Swapping side chains in an antibody against a DUF1653 protein

The target is a DUF1653 domain-containing protein from unclassified Candidatus Saccharibacteria: MEDPTPLTIEPGVYRHTKSGKRYEVLGVALHTEMNEQLVIYRPLYESQYEIFARPYAMFVESVMLGGQTVARFTRE

The starting antibody Fv, numbered sequentially along each chain, is: VH: QVQLKESGPGLVAPSQSLSITCTVSGFSLTKKRIHWVRQPPGKGLEWLGIISEGGGTRYDSALMSRLSISKDNSKSQVFLKMNSLQSTDTAMYYCASGIRGSPDNSHYWGQGTLVTVSA VL: DVLMTQTPLSLPVSLGDQASISCRSSQILEDHLGDIYLEWYLQKPGQSPKLLIYKGSDRASGVPDRFSGSGSGTDFTLKISGVEAEDLGVYYCFQSRFPPYTFGGGTQLEIK

In silico complex, binder last:
Amino acid sequence: MEDPTPLTIEPGVYRHTKSGKRYEVLGVALHTEMNEQLVIYRPLYESQYEIFARPYAMFVESVMLGGQTVARFTRE
Amino acid sequence: QVQLKESGPGLVAPSQSLSITCTVSGFSLTKKRIHWVRQPPGKGLEWLGIISEGGGTRYDSALMSRLSISKDNSKSQVFLKMNSLQSTDTAMYYCASGIRGSPDNSHYWGQGTLVTVSA
Amino acid sequence: DVLMTQTPLSLPVSLGDQASISCRSSQILEDHLGDIYLEWYLQKPGQSPKLLIYKGSDRASGVPDRFSGSGSGTDFTLKISGVEAEDLGVYYCFQSRFPPYTFGGGTQLEIK
């Protein structure tokens, strides 16, 4: 089984649209057991965890807000 | 046009192995993960396992010793294999994508294929 | 594994009634962003399951607004306002947070 084609994401500060919370996106990691790609990001608020990981598709997806399709995370 | 279609053996003897093929059209298996779900007659849905875009797998805890999922991206086919069949493995077997749901309405189930385990 | 407990098992209704189906999980299905990993499916006789609600409360495309999902943490509810004949069948909740993913046991919505 071949590794997936590397996905990319622009590093920097992103705002989570629904909550307004901000995160520093560090890049994309490969989950070696599932062979899937995860966006790696750091909360810019007090958190129990220093770093989070989220499937790439779930990070970059759109959401419905007030009848409008908007990005789940918006780069600042 | 997205379509998933399961093709299986119909009738299988106890202790034998089950092989089902899910043929996918309308998207690439390198972009979407595929789930397997079964439903014994008159009973509820049972999640069996998943194969990711990159080929990683997870299985139901009770079945993982007998169950394997694989795929051939170039043929747009996903395979379910289950060993040591028992009568309790009689079920409708489904493949599905997008089972979690999303705003772009990209969730799809096959029609299912009935597998009966009987002497 | 996450246990999903659905109640009731059978829900007899009259057409036009409100129906309410409960789903409880043994683990929290909400992440640090508030995303909820709970889906609702309807399976009509002889058909594949069809997605009704995802992320706890979002309706899938083409699903009428008489269907609403709510809840958080470990307690979730599907409500159907003004039940129609086309709504009859078996409803399943599904948790999509922790592999192995799991369905609830199902709720049969049927005419009184």

All structures and binding effects here are computed predictions, not measurements.

Do isoleucine in place of heavy-chain Arg58, aspartate in place of heavy-chain Arg100 and tryptophan in place of light-chain Tyr37 improve affinity over the starting design, our first parent?

Prediction: No, poorer affinity. In the parent, Arg58 forms a salt bridge with target Glu33 and rests on target Met34, while Tyr37 packs against target Met58, which Arg100 grazes. Isoleucine cannot keep that bridge, but the candidate has no reliable pose to show which swap matters.

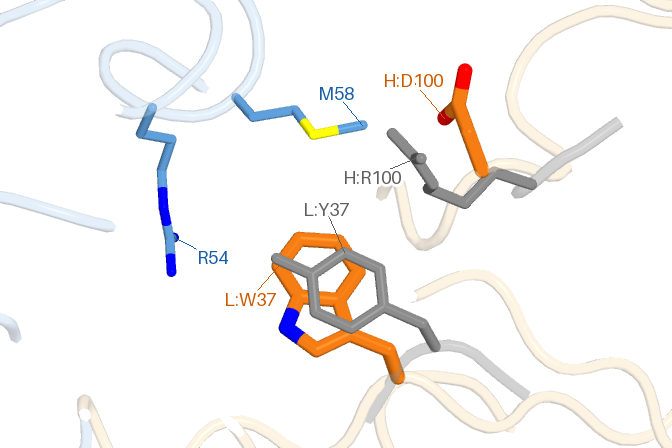
Light-chain Tyr37 to tryptophan and heavy-chain Arg100 to aspartate near target Arg54 and Met58, with old side chains gray, new ones orange and target residues blue. Each close-up shows one of several predicted models, with close polar atoms joined by dashes; the description keeps to bonds found in a majority of the models.

Does a candidate with lysine in place of heavy-chain Arg100, valine in place of light-chain Tyr37 and arginine in place of light-chain Lys55 outperform the parent?

Prediction: It underperforms. Both positive charges survive, including the one Lys55 uses to pair with target Glu61. Valine may be too short to cover target Met58 as tyrosine does, though the pose is too uncertain to tell.

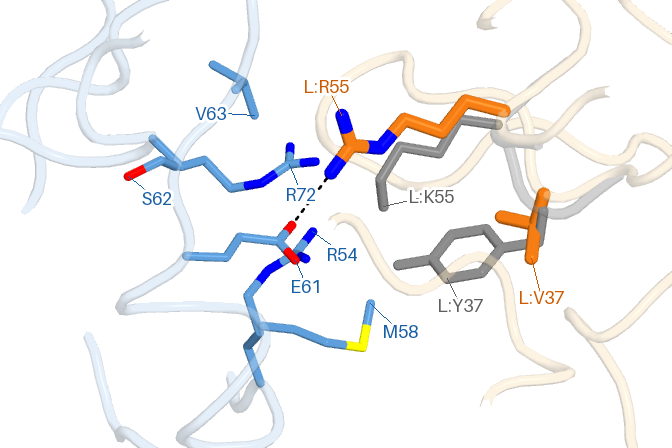
Light-chain Lys55 to arginine and Tyr37 to valine near target Met58, Glu61 and Arg72.

What's the likely effect of leucine in place of heavy-chain Gly56?

Prediction: Likely a large loss in binding. This CDR-H2 glycine makes a backbone-to-backbone hydrogen bond with Met34 in a target loop. No dependable pose remains, suggesting that leucine crowds this close approach or disfavors a backbone shape that glycine allows.

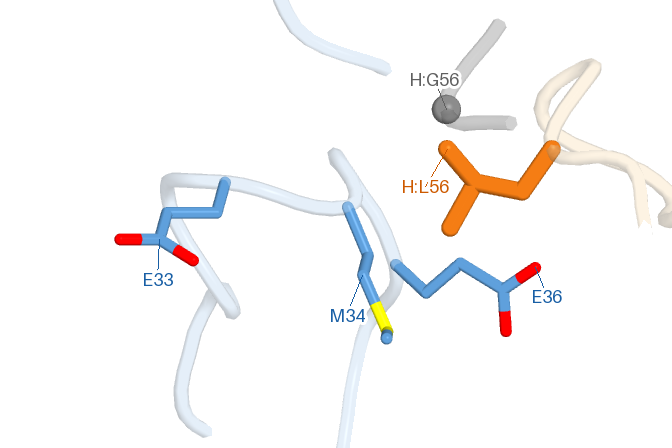
Heavy-chain Gly56 to leucine near target Glu33, Met34 and Glu36.

Does tryptophan in place of light-chain Asp35 give better affinity than the parent has?

Prediction: No, poorer affinity. This CDR-L1 aspartate forms salt bridges with target Arg54 and Arg72. The new pose is uncertain, but a bulky neutral ring probably leaves both arginines short of a partner.

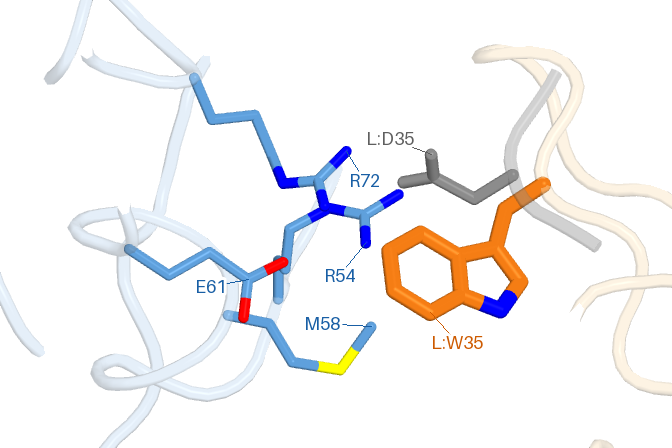
Light-chain Asp35 to tryptophan near target Arg54 and Arg72.

Is it correct that histidine in place of light-chain Phe98 outperforms the parent?

Prediction: Correct; it does better and becomes the parent. Neither ring holds a steady target contact from this CDR-L3 position, so the contacts leave the gain unexplained.

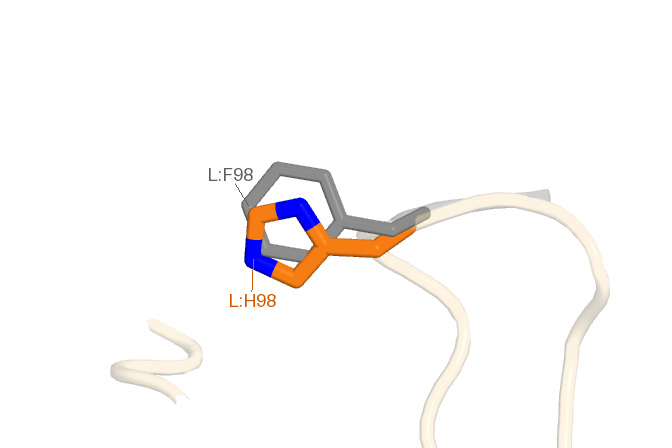
Light-chain Phe98 to histidine, with no target residue close enough to draw.

What's the likely effect of three heavy-chain swaps: alanine in place of Thr57, threonine in place of Gly101 and leucine in place of Pro103?

Prediction: Likely a gain in binding, and all three carry forward. In CDR-H3, Thr101 packs against target Glu61 where glycine had no lasting contact, and Leu103 settles on target Ser62 and Val63, which proline only brushed. Position 57 still just grazes target Met34. Heavy-chain Ser102 gains a hydrogen bond to target Arg72, while light-chain Lys55 loses its bridge to Glu61. Fuller packing plausibly outweighs that loss, though no swap is isolated.

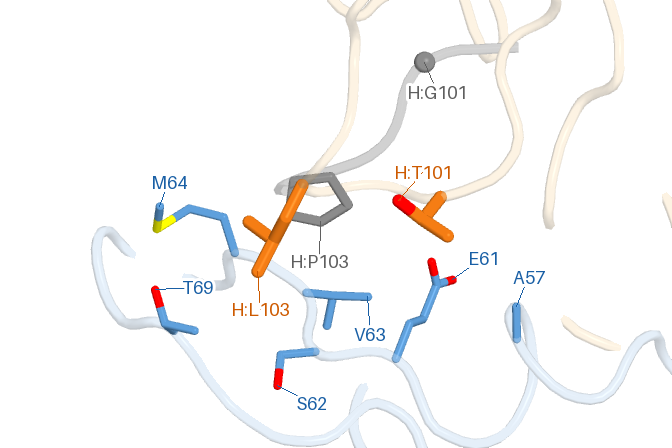
Heavy-chain Pro103 to leucine and Gly101 to threonine near target Glu61, Ser62 and Val63.

Does affinity improve with heavy-chain lysine in place of Ser52, tyrosine in place of Gly54 and threonine in place of Leu103?

Prediction: No, far poorer affinity, with no trustworthy pose. Ser52 hydrogen-bonds to the backbone of target Met34, and the Gly54 backbone bonds to target Asn35. Larger residues may push CDR-H2 away, while threonine offers target Val63 less nonpolar surface than leucine.

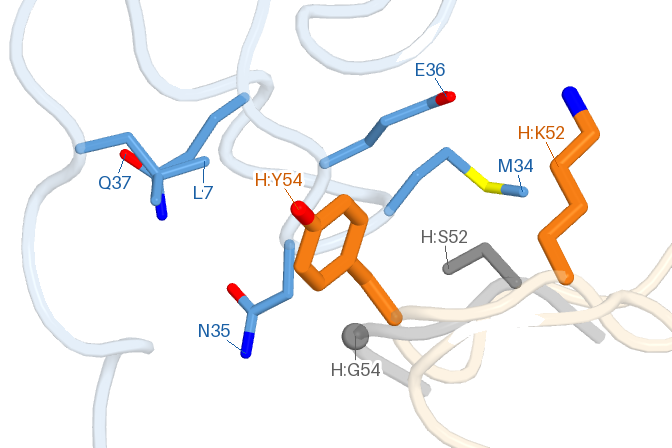
Heavy-chain Gly54 to tyrosine and Ser52 to lysine near target Met34, Asn35 and Glu36.

Does a candidate with heavy-chain arginine in place of Lys32 and proline in place of Ile99 outperform the parent?

Prediction: Yes; it outperforms the parent and replaces it. Neither position steadily touches the target before or after, although heavy-chain Ser52 now packs against target Glu36. Proline might stiffen CDR-H3 helpfully, but the contacts do not establish a cause.

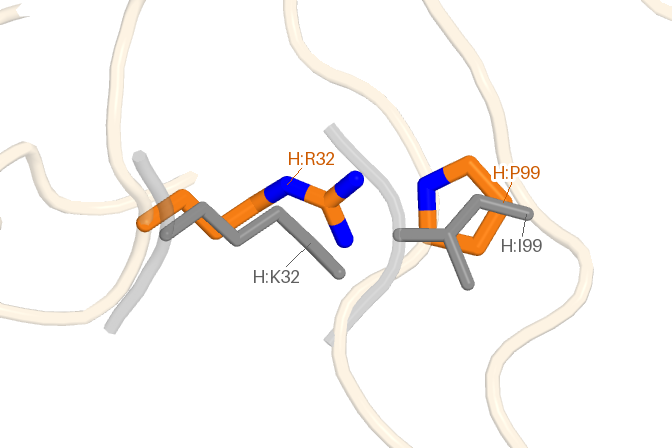
Heavy-chain Lys32 to arginine and Ile99 to proline, with no target residue within drawing range.

What's the likely effect of serine in place of heavy-chain Thr101, phenylalanine in place of light-chain Pro99 and alanine in place of light-chain Tyr101?

Prediction: Likely a loss in binding. Thr101 sits against target Ala57 and Glu61, whereas serine, one methyl group smaller, only skims Glu61. That may explain the loss, but the two CDR-L3 swaps, despite making no steady target contact, could act indirectly.

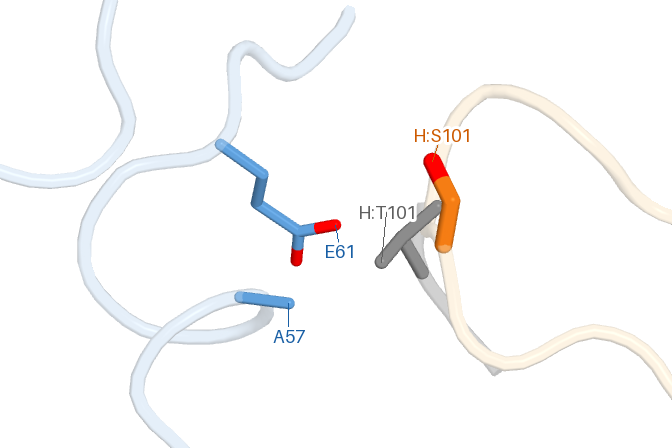
Heavy-chain Thr101 to serine near target Ala57 and Glu61.

Do isoleucine in place of heavy-chain Glu53 and leucine in place of light-chain Asp35 improve on the parent's affinity?

Prediction: No, far poorer affinity. Isoleucine removes a negative charge near target Glu36 but finds no contact of its own. Leucine gives up both salt bridges to target Arg54 and Arg72 for a light touch on Arg54 and Met58, and heavy-chain Thr101 slips off target Ala57. Since tryptophan at position 35 also fares worse, the missing charge is the likelier cause.

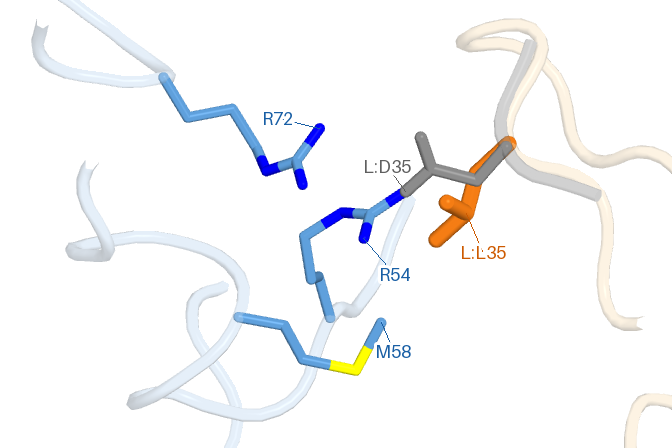
Light-chain Asp35 to leucine near target Arg54, Met58 and Arg72.

Is it correct that heavy-chain aspartate in place of Lys31, with methionine in place of Ile34, outperforms the parent?

Prediction: Incorrect; performance is on par, and the parent stays. Neither CDR-H1 position engages the target steadily, which may be why even a charge reversal passes unnoticed.

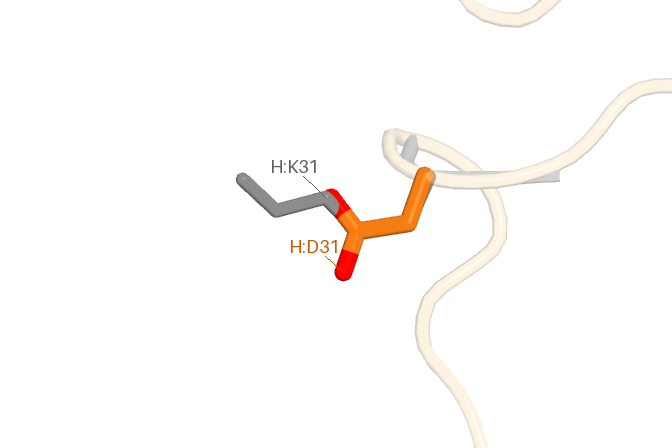
Heavy-chain Lys31 to aspartate, with no target residue near enough to show.

What's the likely effect of heavy-chain phenylalanine in place of Arg33, leucine in place of both Ser52 and Gly56, and valine in place of Arg58?

Prediction: Likely a large loss in binding, with no credible pose. In the parent, Arg33 pairs with target Glu36, Ser52 and Gly56 hydrogen-bond to the backbone of target Met34, and Arg58 lies against that methionine. Nonpolar side chains suit such polar contacts poorly, and leucine at position 56 is already costly alone.

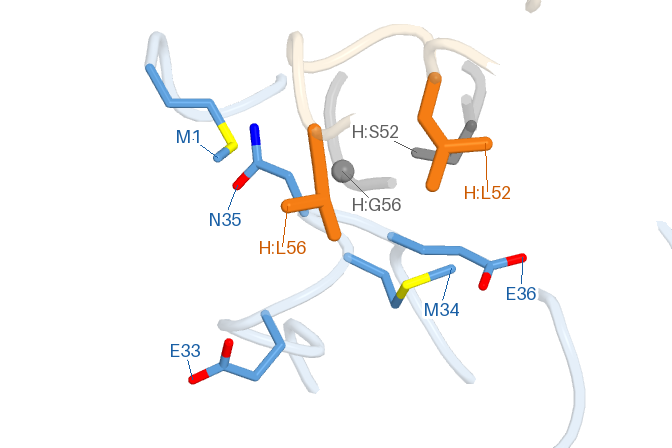
Heavy-chain Gly56 and Ser52, each swapped to leucine, near target Met34, Asn35 and Glu36.

Does leucine in place of heavy-chain Arg100 give better affinity than the parent has?

Prediction: No, poorer affinity. In this parent, Arg100 forms a salt bridge with target Glu36 and packs against target Pro55 and Met58. Leucine keeps none of this, and neighboring Thr101 and Ser102 lose their packing on target Ala57 and Val63. Arginine's reach and charge together seem to hold CDR-H3 in place.

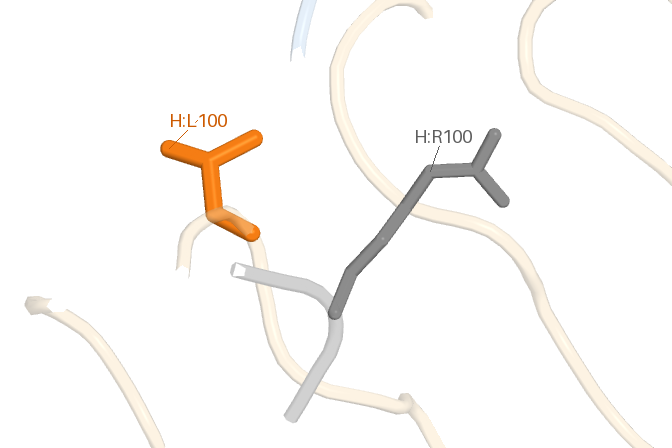
Heavy-chain Arg100 to leucine, with the old binder laid onto the new pose and no target residue close enough to draw.

Does a candidate with glycine in place of heavy-chain Ser106 and threonine in place of light-chain Pro99 outperform the parent?

Prediction: No; performance is on par, so neither swap is kept. Both positions lack steady target contacts either way, and heavy-chain Ser52 loses its packing on target Glu36 at no evident cost.

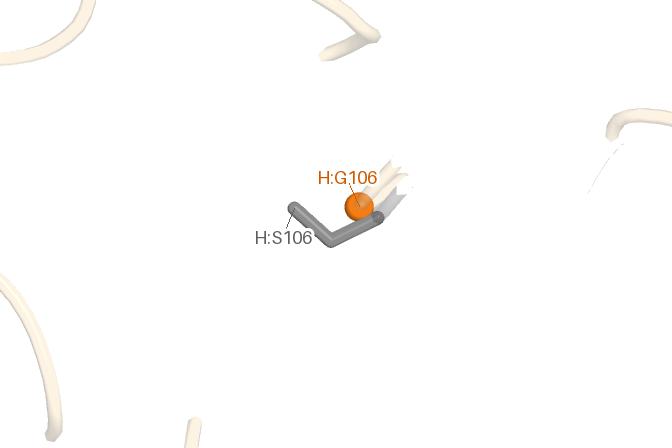
Heavy-chain Ser106 to glycine, with no target residue in drawing range.

What's the likely effect of heavy-chain aspartate in place of Lys31, methionine in place of Ile34 and threonine in place of Gly98, plus isoleucine in place of light-chain Asp58?

Prediction: Likely a gain in binding, giving a new parent. None of the four steadily contacts the target, yet heavy-chain Thr101 adds packing on target Met58, while heavy-chain Arg33 loses its bridge to target Glu36. The first two swaps are neutral as a pair, so the benefit probably involves Thr98 or Ile58, acting indirectly.

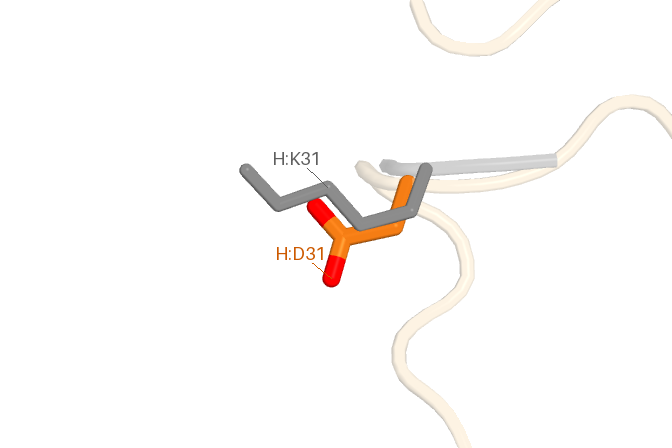
Heavy-chain Lys31 to aspartate, with no target residue close enough to appear.

Do heavy-chain aspartate in place of Ser52 and arginine in place of Leu103 improve affinity over the parent?

Prediction: No, far poorer affinity, and the pose is unresolved. Ser52 bonds to the backbone of target Met34 and touches target Glu36, which could repel aspartate. Arginine brings a charge to where leucine covers target Ser62 and Val63. Either swap could be responsible.

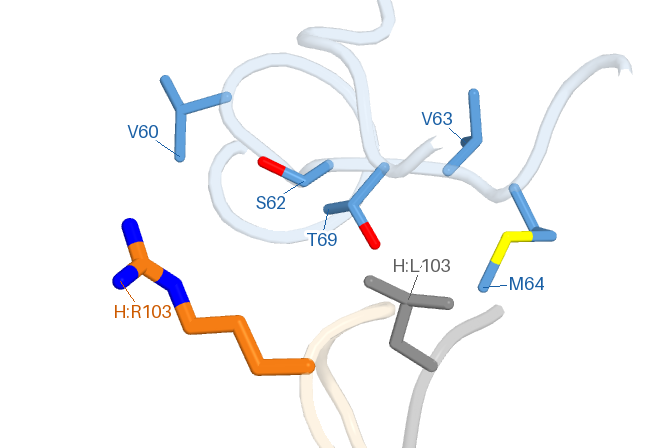
Heavy-chain Ser52 aside, Leu103 to arginine is shown near target Ser62, Val63 and Met64, with the candidate laid onto the parent's pose.

The best design is therefore the parent carrying heavy-chain Asp31, Arg32, Met34, Ala57, Thr98, Pro99, Thr101 and Leu103, with light-chain Ile58 and His98. It has a confidently modelled interface and is predicted to bind far better than the start.

Its sequence is: VH: QVQLKESGPGLVAPSQSLSITCTVSGFSLTDRRMHWVRQPPGKGLEWLGIISEGGGARYDSALMSRLSISKDNSKSQVFLKMNSLQSTDTAMYYCASTPRTSLDNSHYWGQGTLVTVSA VL: DVLMTQTPLSLPVSLGDQASISCRSSQILEDHLGDIYLEWYLQKPGQSPKLLIYKGSIRASGVPDRFSGSGSGTDFTLKISGVEAEDLGVYYCFQSRHPPYTFGGGTQLEIK

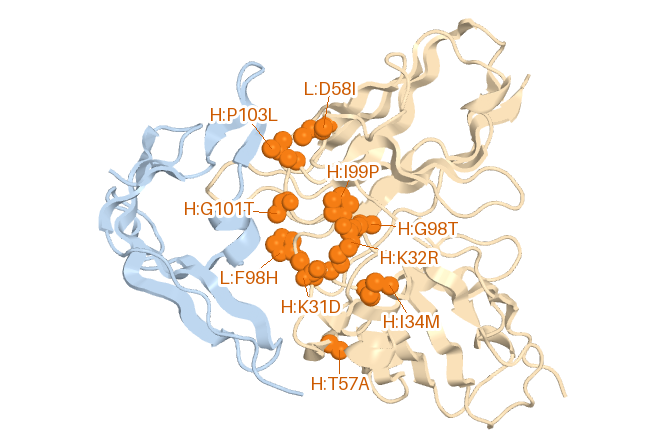
The final complex, with the target pale blue, the binder pale orange and side chains that differ from the start as orange spheres.

Against this target, the predictions favor small heavy-chain residues at Ser52, Gly54 and Gly56, hydrogen-bonding to target Met34 and Asn35, with Arg58 resting on Met34. In CDR-H3, they favor a long, positive Arg100 reaching target Glu36, a compact Thr101 against target Ala57, Met58 and Glu61, and a nonpolar Leu103 over target Ser62 and Val63, although the last two are changed only alongside other swaps.

On the light chain, they favor a negative Asp35 facing target Arg54 and Arg72, and retain Tyr37 against target Met58. Light-chain Asp31 also pairs with Arg54, while His32 and Leu33 cover a largely aromatic target patch including Tyr23, Tyr41, Phe52 and Phe73; those three binder positions remain untested.

The predictions argue against adding bulk at heavy-chain positions 52, 54 and 56, and against trading light-chain Asp35 or heavy-chain Arg100 for a hydrophobic residue. Positions outside direct contact are worth exploring, since several computed gains arise there.